An antibody Fv against a clostridial DUF1738 protein

The target was a DUF1738 domain-containing protein from Clostridium sp., possibly a single domain of it. Its site centred on the end of a helix and the adjoining loop. All structures and outcomes here were model predictions, untested by experiment.

Target sequence: MSNREIISTEAMLRGFEYTGDNLFTFQEWKNRGYSVKKGEKAFLQTSIWKRTTKKDKDGKEISKMFMTKASLFTIDQVQLLN

Starting Fv: VH: QVQLQESGPGLVKPSETLSLTCTVSGGSMSSGPQNFGWIRQPPGKGLEWIGSIFTSGSTAYNPSLKSRVTISVDTSKNQFSLKMNSMTAADTAVYYCARLLSFRTRGGRLILGAYAEYWGQGTLVTVSS VL: QSALTQPPSVSGAPGQRVAISCTGSSANIGAGEPVHWYQQLPRTAPKLLIYGNSNRASGVPDRFSGSQSGTSASLVITGLQPEDEADYFCQSVDDSLSANVFGTGTKVTVL

In silico complex, binder last:
């Protein structure tokens, strides 16, 4: 199950329509020029896939996927950075 | 006020596909994002969530039913539908359509859970050979 | 095993107080998922009573109240009336099932 499917399903269960661009982590919002409004709590905490790159014993680059918890905030919980 | 009405056959043979339509009145599906659901109740038993759909077409399904359920929406007809494949006697139930709303706290923050504020009157579907 | 368990039945005389429990777990109510309550009169569709733990739906008398604590929720009816004789269901989200779940249901009988 992709991260998009995971996030959309968990949002839909809670009555929120995920569009691909309206629900992000704190850091993802910050990278997009937004900050989380003071006092807001994450709308959703769920486990999503994260990619990491490691080197094997021979120094070859390998990619591994693992589940990690993410805290996600809606577009209504953020404001422009300034 | 929003009103919902289920329509479709009341009798389905085992292994066949159930097809139900919910017609929404008292509001337009084209006027913005709206959330709708299907819920069923076997005679004398409790309620089971089948799935939900936004007017955009985004869906969420009960994982126990997902492999045989499809929910769709036609905003131009103010309708959404349920298809359920491979019906068995265990699927005999009253089927309800509903409009789902989201909870908000004081101060306008969205504190969520999809809850059914408006229900159709229900339609009995019997699965019998 | 149901994710939300309710007593099968409760009863009270007119004017009395009854309480209906909705017992969940750390995967649902205990995780902070809100609880909603529905009344189902005989041979009718369910009707929303309480949403978001404690908010009454439009037109619901104030003798109906909801609360949540820990992994459980409660619906209280004070001043019990004959028309309150119905089935009552709680609803929440279960995080482990990734599903909306309903409680097992409680029949309220007015003596």

Binder residues carry H: for heavy chain or L: for light, numbered sequentially along each; target residues have no prefix. Initially, H:Phe54 lay across Met12, Gly15, Phe16 and Glu17, while H:Trp49 and L:Val93 packed against Leu13. L:Glu33 and L:Asp95 formed salt bridges with Arg14. Each mutant was built on, and compared with, the incumbent, the best design so far.

Changing H:Gly113 to Leu in CDR-H3 moved predicted binding downward. The glycine had shared a backbone hydrogen bond with Arg14, and the mutant had no reliable pose. In these surroundings, the loop may have accommodated a side chain poorly.

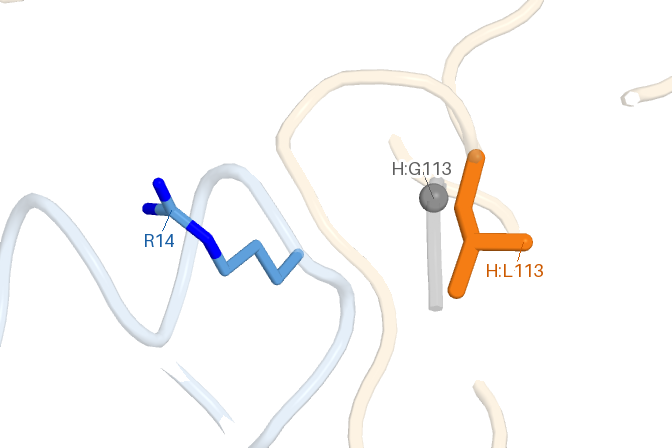
H:Gly113 to Leu near Arg14, with the old side chain gray, the new orange and target residues blue. The close-ups each come from a single predicted structure, whose polar contacts are dashed; the discussion ignores those that don't recur across predictions.

H:Tyr115 to Phe, also in CDR-H3, had a neutral influence on modelled binding. Neither ring touched the target steadily, so the hydroxyl seemed dispensable. New contacts elsewhere, including a salt bridge from H:Arg104 to Asp76, brought no net benefit, and the incumbent stayed.

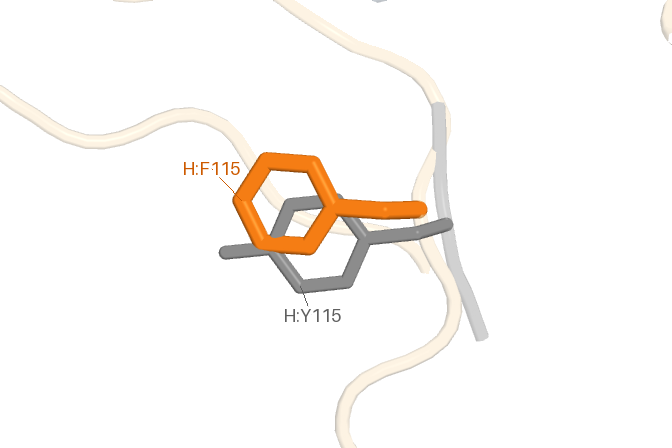
H:Tyr115 to Phe, with no target residue near enough to draw.

Carrying H:Ser102 to Leu, H:Leu112 to Tyr and L:Ala99 to Trp, the binder was expected to attach less firmly. In CDR-H3, the serine had hydrogen-bonded to the Gly15 backbone and the leucine had rested against Phe43; the CDR-L3 alanine had grazed Leu13. No dependable pose emerged. Lost polarity or added bulk could have been responsible.

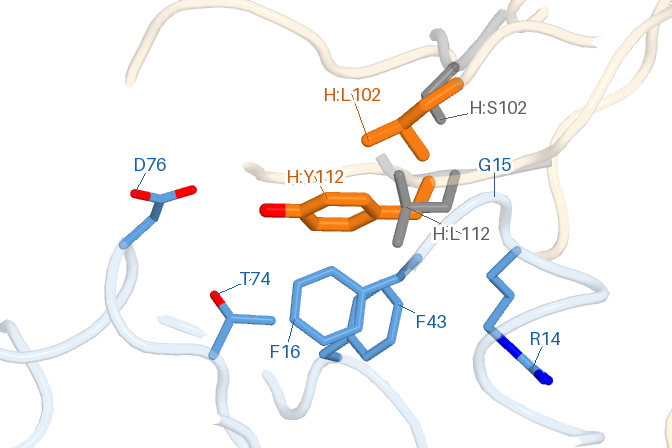
H:Ser102 to Leu and H:Leu112 to Tyr beside Gly15, Phe16 and Phe43.

H:Leu101 to Phe gave a worse predicted binder. This CDR-H3 leucine had no lasting target contact, yet the mutant's placement became uncertain. Contacts did not explain the loss; perhaps the ring disturbed the loop's own packing.

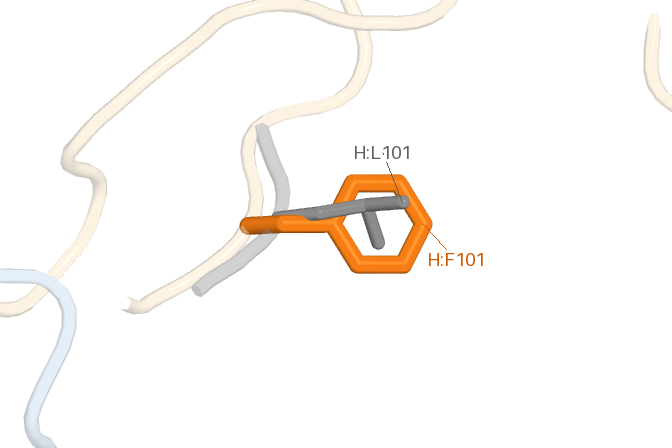
H:Leu101 to Phe, overlaid on the earlier pose, with no target residue in range.

With H:Ser102 to Asn, H:Leu112 to Tyr and L:Asn100 to Gln, computed binding moved sharply upward. H:Asn102 kept the hydrogen bond to the Gly15 backbone and also packed against that residue. H:Tyr112 extended the Phe43 contact to Phe16 and hydrogen-bonded to Asp76. In CDR-L3, L:Gln100 bonded to the backbone of Leu13, which the shorter asparagine had only brushed, and L:Val93 gained contact with Arg14. Amides suit exposed backbone and aromatic rings suit phenylalanines, but no single change could be credited. This mutant became the incumbent.

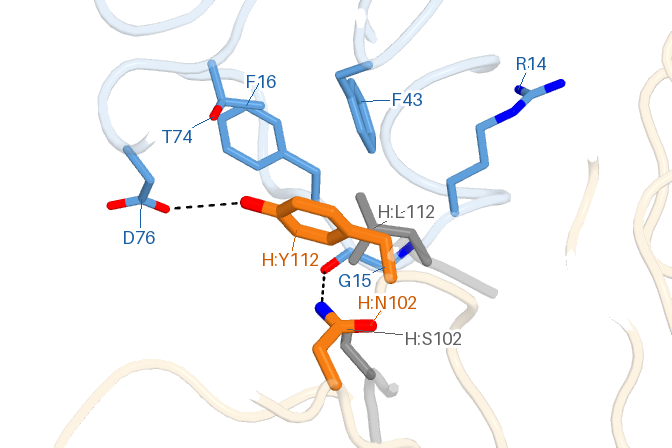
H:Leu112 to Tyr and H:Ser102 to Asn among Gly15, Phe16, Phe43 and Asp76.

Together, H:Phe54 to Lys, H:Ser58 to Asp and H:Gly113 to Trp strongly disfavored binding in the model. In CDR-H2, the phenylalanine had covered Met12 and Gly15 through Glu17, and the serine had leaned on Met12; the glycine by now scarcely met Arg14. The pose was unresolved. Two charges beside a methionine were a plausible cause, as was the bulky tryptophan.

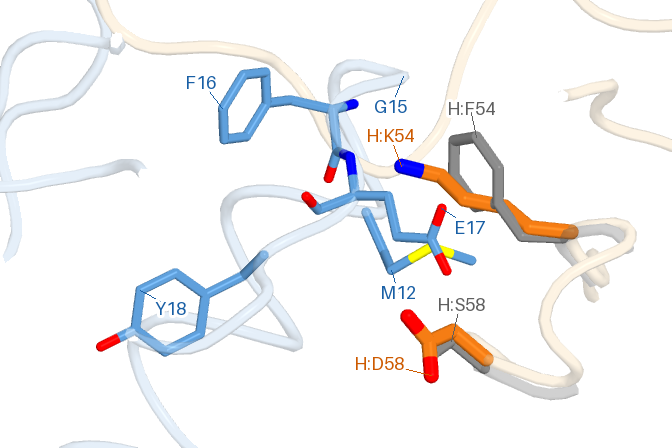
H:Phe54 to Lys and H:Ser58 to Asp near Met12 and Glu17, overlaid on the earlier pose.

With H:Asn35 to Val in CDR-H1, the binder was predicted to hold far less firmly. The asparagine had only skimmed Met12 and Gly15, too little to explain the loss of a credible pose. Branching close to the backbone may have fitted this position badly.

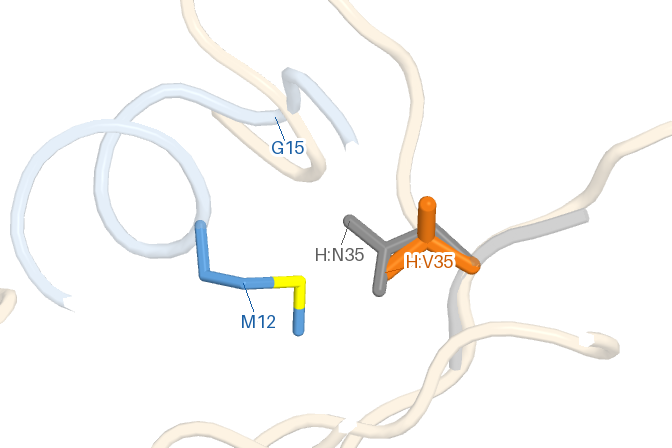
H:Asn35 to Val near Met12 and Gly15, overlaid on the earlier pose.

H:Gly113 to Leu, tried on the current incumbent, gave a better predicted binder. Both residues made only marginal contact with Arg14, so the gain had no evident source at the interface. Unlike in the starting design, the glycine had no steady backbone bond to lose, and leucine may have stiffened the remodelled loop. The change was kept in the new incumbent.

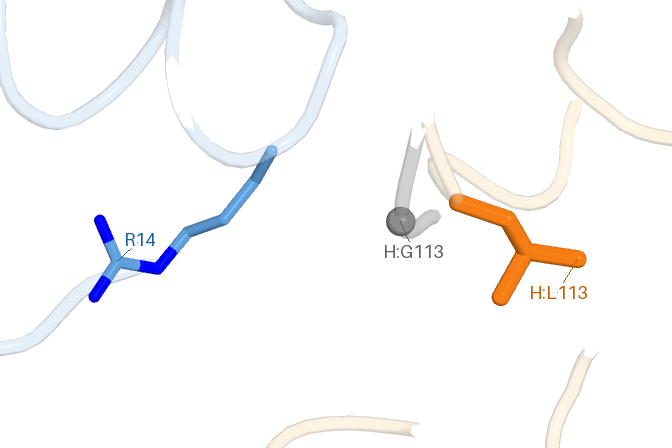
H:Gly113 to Leu beside Arg14.

Modelled binding fell steeply after H:Phe54 to Gly, H:Thr59 to Ile and H:Ala60 to Ser, all in CDR-H2. The phenylalanine and alanine had both packed against Met12, which the threonine barely reached. The mutant found no convincing pose, possibly because the ring's broad nonpolar surface was gone, though the changes were not separated.

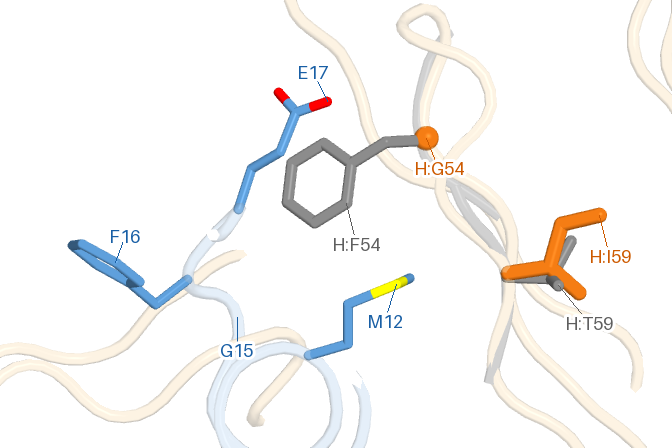
H:Phe54 to Gly and H:Thr59 to Ile near Met12 and Phe16, overlaid on the earlier pose.

H:Asn102 to Leu in CDR-H3 heavily disfavored predicted binding, and left no trustworthy pose. Leucine resembles asparagine in size, but its side chain cannot hydrogen-bond to the Gly15 backbone. Since serine had also made that bond, polarity appeared to be what this position needed.

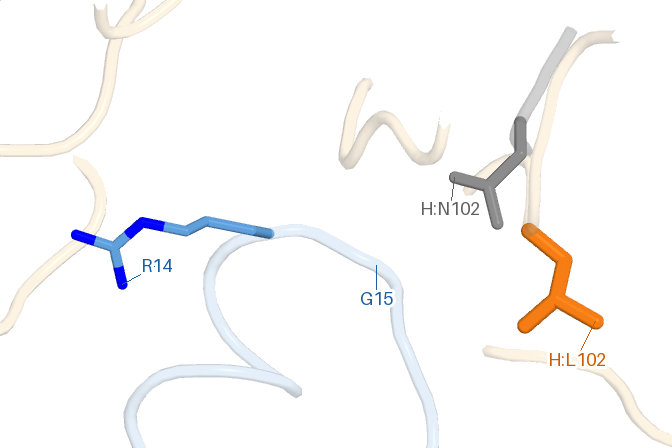
H:Asn102 to Leu beside Arg14 and Gly15.

Bearing H:Pro33 to Lys, H:Asn35 to Leu and L:Ala31 to Gly, the binder was expected to attach about as firmly as the incumbent, which stayed. In CDR-H1, the lysine turned a glancing contact with Glu17 into packing and a salt bridge, while the leucine skimmed Met12 and Gly15 as asparagine had. The CDR-L1 position remained out of steady contact, and H:Phe54 lost Gly15. Tolerance of leucine, at least in this company, suggested that valine's trouble had been shape rather than hydrophobicity.

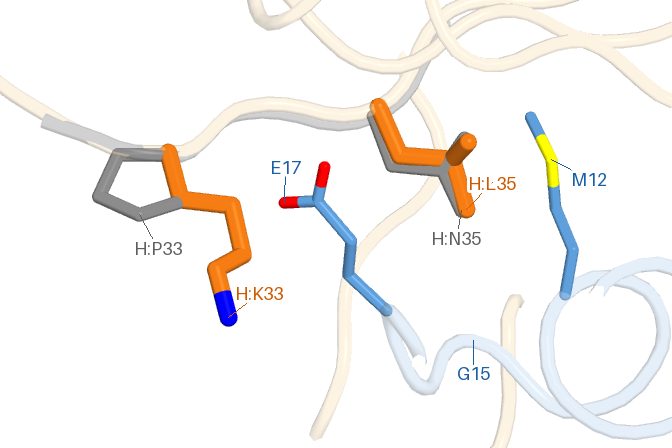
H:Pro33 to Lys and H:Asn35 to Leu near Met12, Gly15 and Glu17.

L:Gln100 to Asn, a reversion in CDR-L3, made a much worse binder in the model. One methylene shorter, the amide no longer bonded to the Leu13 backbone. H:Asn102 also lost its hydrogen bond to Gly15 and H:Phe54 its contact there, despite fresh packing by CDR-H3 against Gly15 and Asp76. Glutamine's reach thus seemed to anchor the neighbouring contacts too.

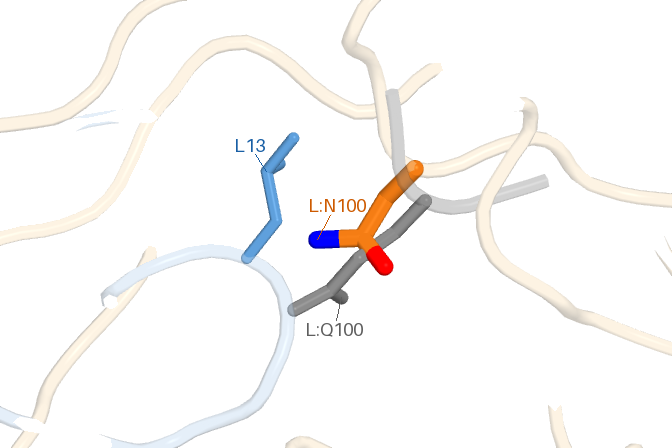
L:Gln100 to Asn beside Leu13.

Computed binding dropped greatly after H:Tyr112 to Phe, H:Ala114 to Thr and L:Gln100 to Leu. The tyrosine had lain against Phe16 and Phe43, the nearby alanine against Arg14, and the glutamine had bonded to Leu13. No pose was secure. Losing the amide was a likely contributor, although the two CDR-H3 changes could also have mattered.

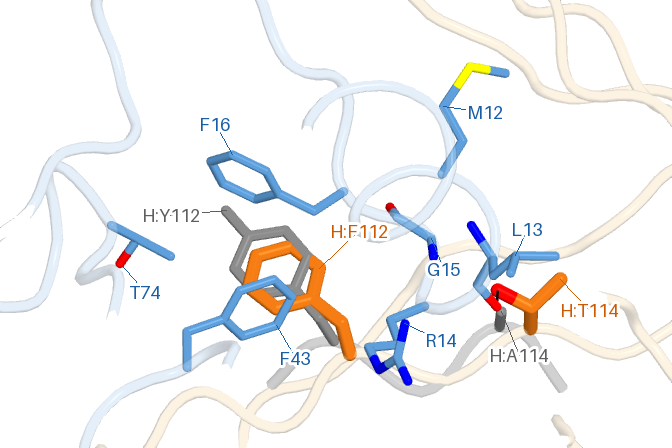
H:Tyr112 to Phe and H:Ala114 to Thr near Arg14, Phe16 and Phe43.

The combination of H:Arg109 to Tyr, H:Leu113 to Glu and L:Ala99 to Gly markedly disfavored modelled binding. In CDR-H3, a salt bridge with Glu40 gave way to packing alone, while H:Glu113 made a backbone hydrogen bond with Arg14. L:Gly99 grazed Leu13 as alanine had. New contacts with Gly15 and Asp76 evidently did not compensate, and H:Phe54 slipped off Gly15.

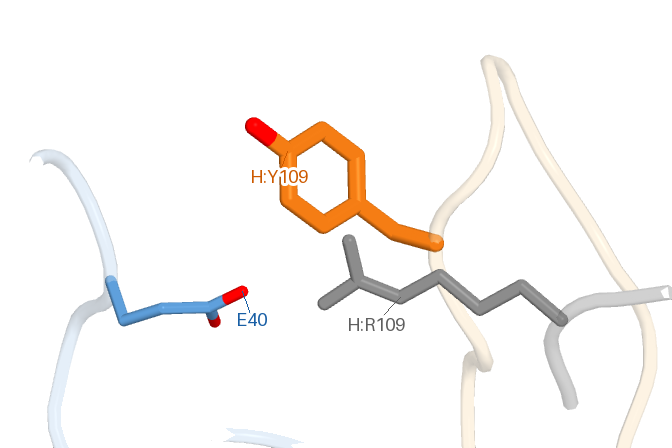
H:Arg109 to Tyr near Glu40, with the old binder overlaid on the new pose.

Carrying H:Arg109 to Tyr alone, the binder was predicted to attach less firmly. The neutral ring had no steady contact in place of the Glu40 salt bridge, and H:Asn102 lost its Gly15 bond, although H:Tyr112 gained contacts with Gly15 and Asp76. Charge pairing seemed valuable here, but the milder loss implied that the preceding mutant's other changes had also cost something.

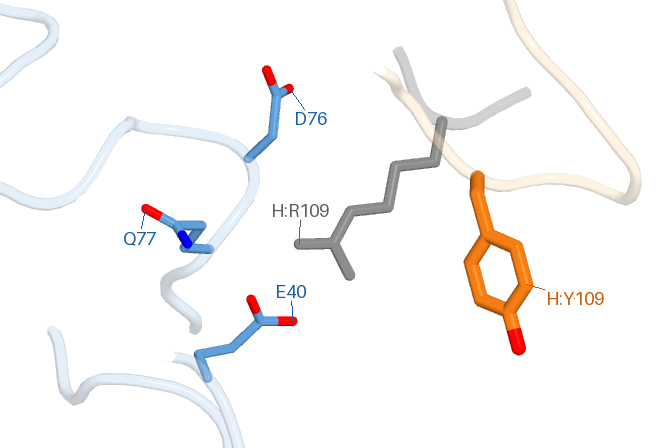
H:Arg109 to Tyr near Glu40, Asp76 and Gln77.

H:Phe54 to Tyr, H:Leu113 to Tyr and L:Gln100 to Phe yielded a far worse predicted binder. H:Tyr54 still covered Met12, Phe16 and Glu17 and hydrogen-bonded to the backbone of Gly15 and Phe16, while H:Tyr113 bonded to Arg14 backbone to backbone. However, L:Phe100 merely packed against Leu13, and the Glu40 salt bridge disappeared. The new bonds apparently could not replace those two anchors.

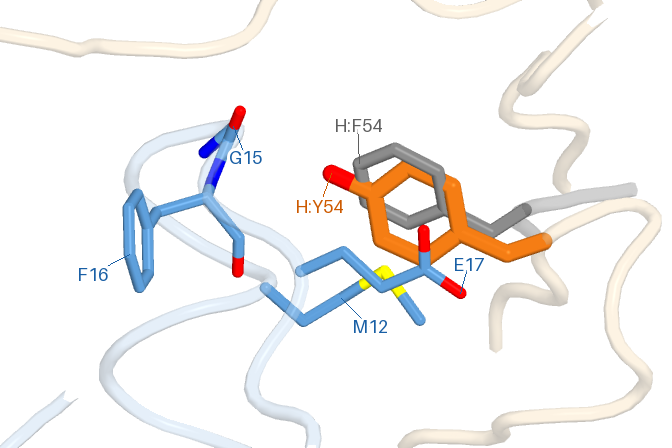
H:Phe54 to Tyr beside Met12, Gly15, Phe16 and Glu17.

After H:Phe54 to Lys, L:Ser98 to Phe and L:Ala99 to Met, predicted binding moved far downward, with no reliable pose. The changes removed the ring over Met12 and a CDR-L3 hydroxyl that had bonded to Glu10, and added bulk beside Leu13. Any of these could have been harmful.

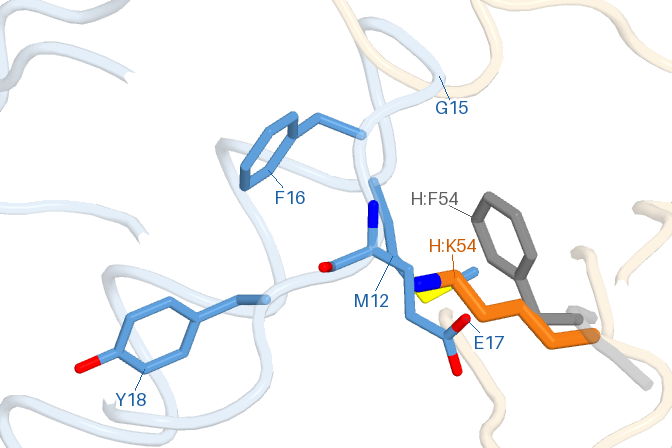
H:Phe54 to Lys near Met12, Phe16 and Glu17, overlaid on the earlier pose.

The best design therefore carried H:Ser102 to Asn, H:Leu112 to Tyr, H:Gly113 to Leu and L:Asn100 to Gln. It had a confidently modelled interface and was predicted to bind far better than the start.

Final Fv: VH: QVQLQESGPGLVKPSETLSLTCTVSGGSMSSGPQNFGWIRQPPGKGLEWIGSIFTSGSTAYNPSLKSRVTISVDTSKNQFSLKMNSMTAADTAVYYCARLLNFRTRGGRLIYLAYAEYWGQGTLVTVSS VL: QSALTQPPSVSGAPGQRVAISCTGSSANIGAGEPVHWYQQLPRTAPKLLIYGNSNRASGVPDRFSGSQSGTSASLVITGLQPEDEADYFCQSVDDSLSAQVFGTGTKVTVL

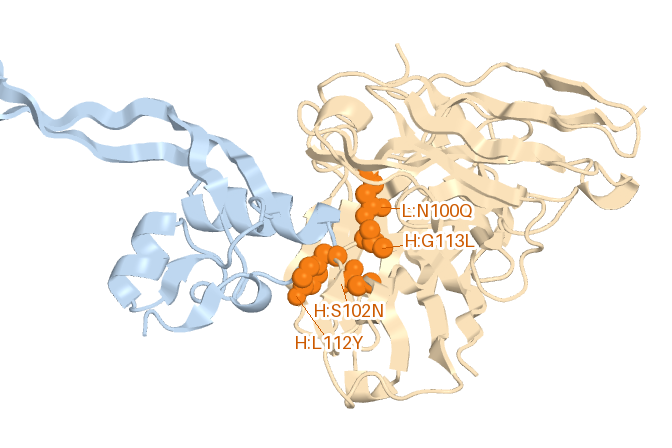
The final complex, with the target pale blue, the binder pale orange and changed side chains as orange spheres.

The predictions favored polar side chains able to reach the target's exposed backbone, L:Gln100 for Leu13 and H:Asn102 for Gly15, along with a positive H:Arg109 opposite Glu40. They also favored aromatic cover from H:Phe54 over Met12 and from H:Tyr112 against Phe16 and Phe43, though neither was varied alone. The best design retained H:Trp49 and L:Val93 on Leu13, acidic L:Glu33 and L:Asp95 at Arg14, and the hydroxyls of H:Ser56 and L:Ser98 at Glu17 and Glu10. H:Leu113 helped only once its surroundings had changed. The predictions argued against shortening L:Gln100, making either amide nonpolar, removing the charge of H:Arg109, and introducing H:Val35 or H:Phe101.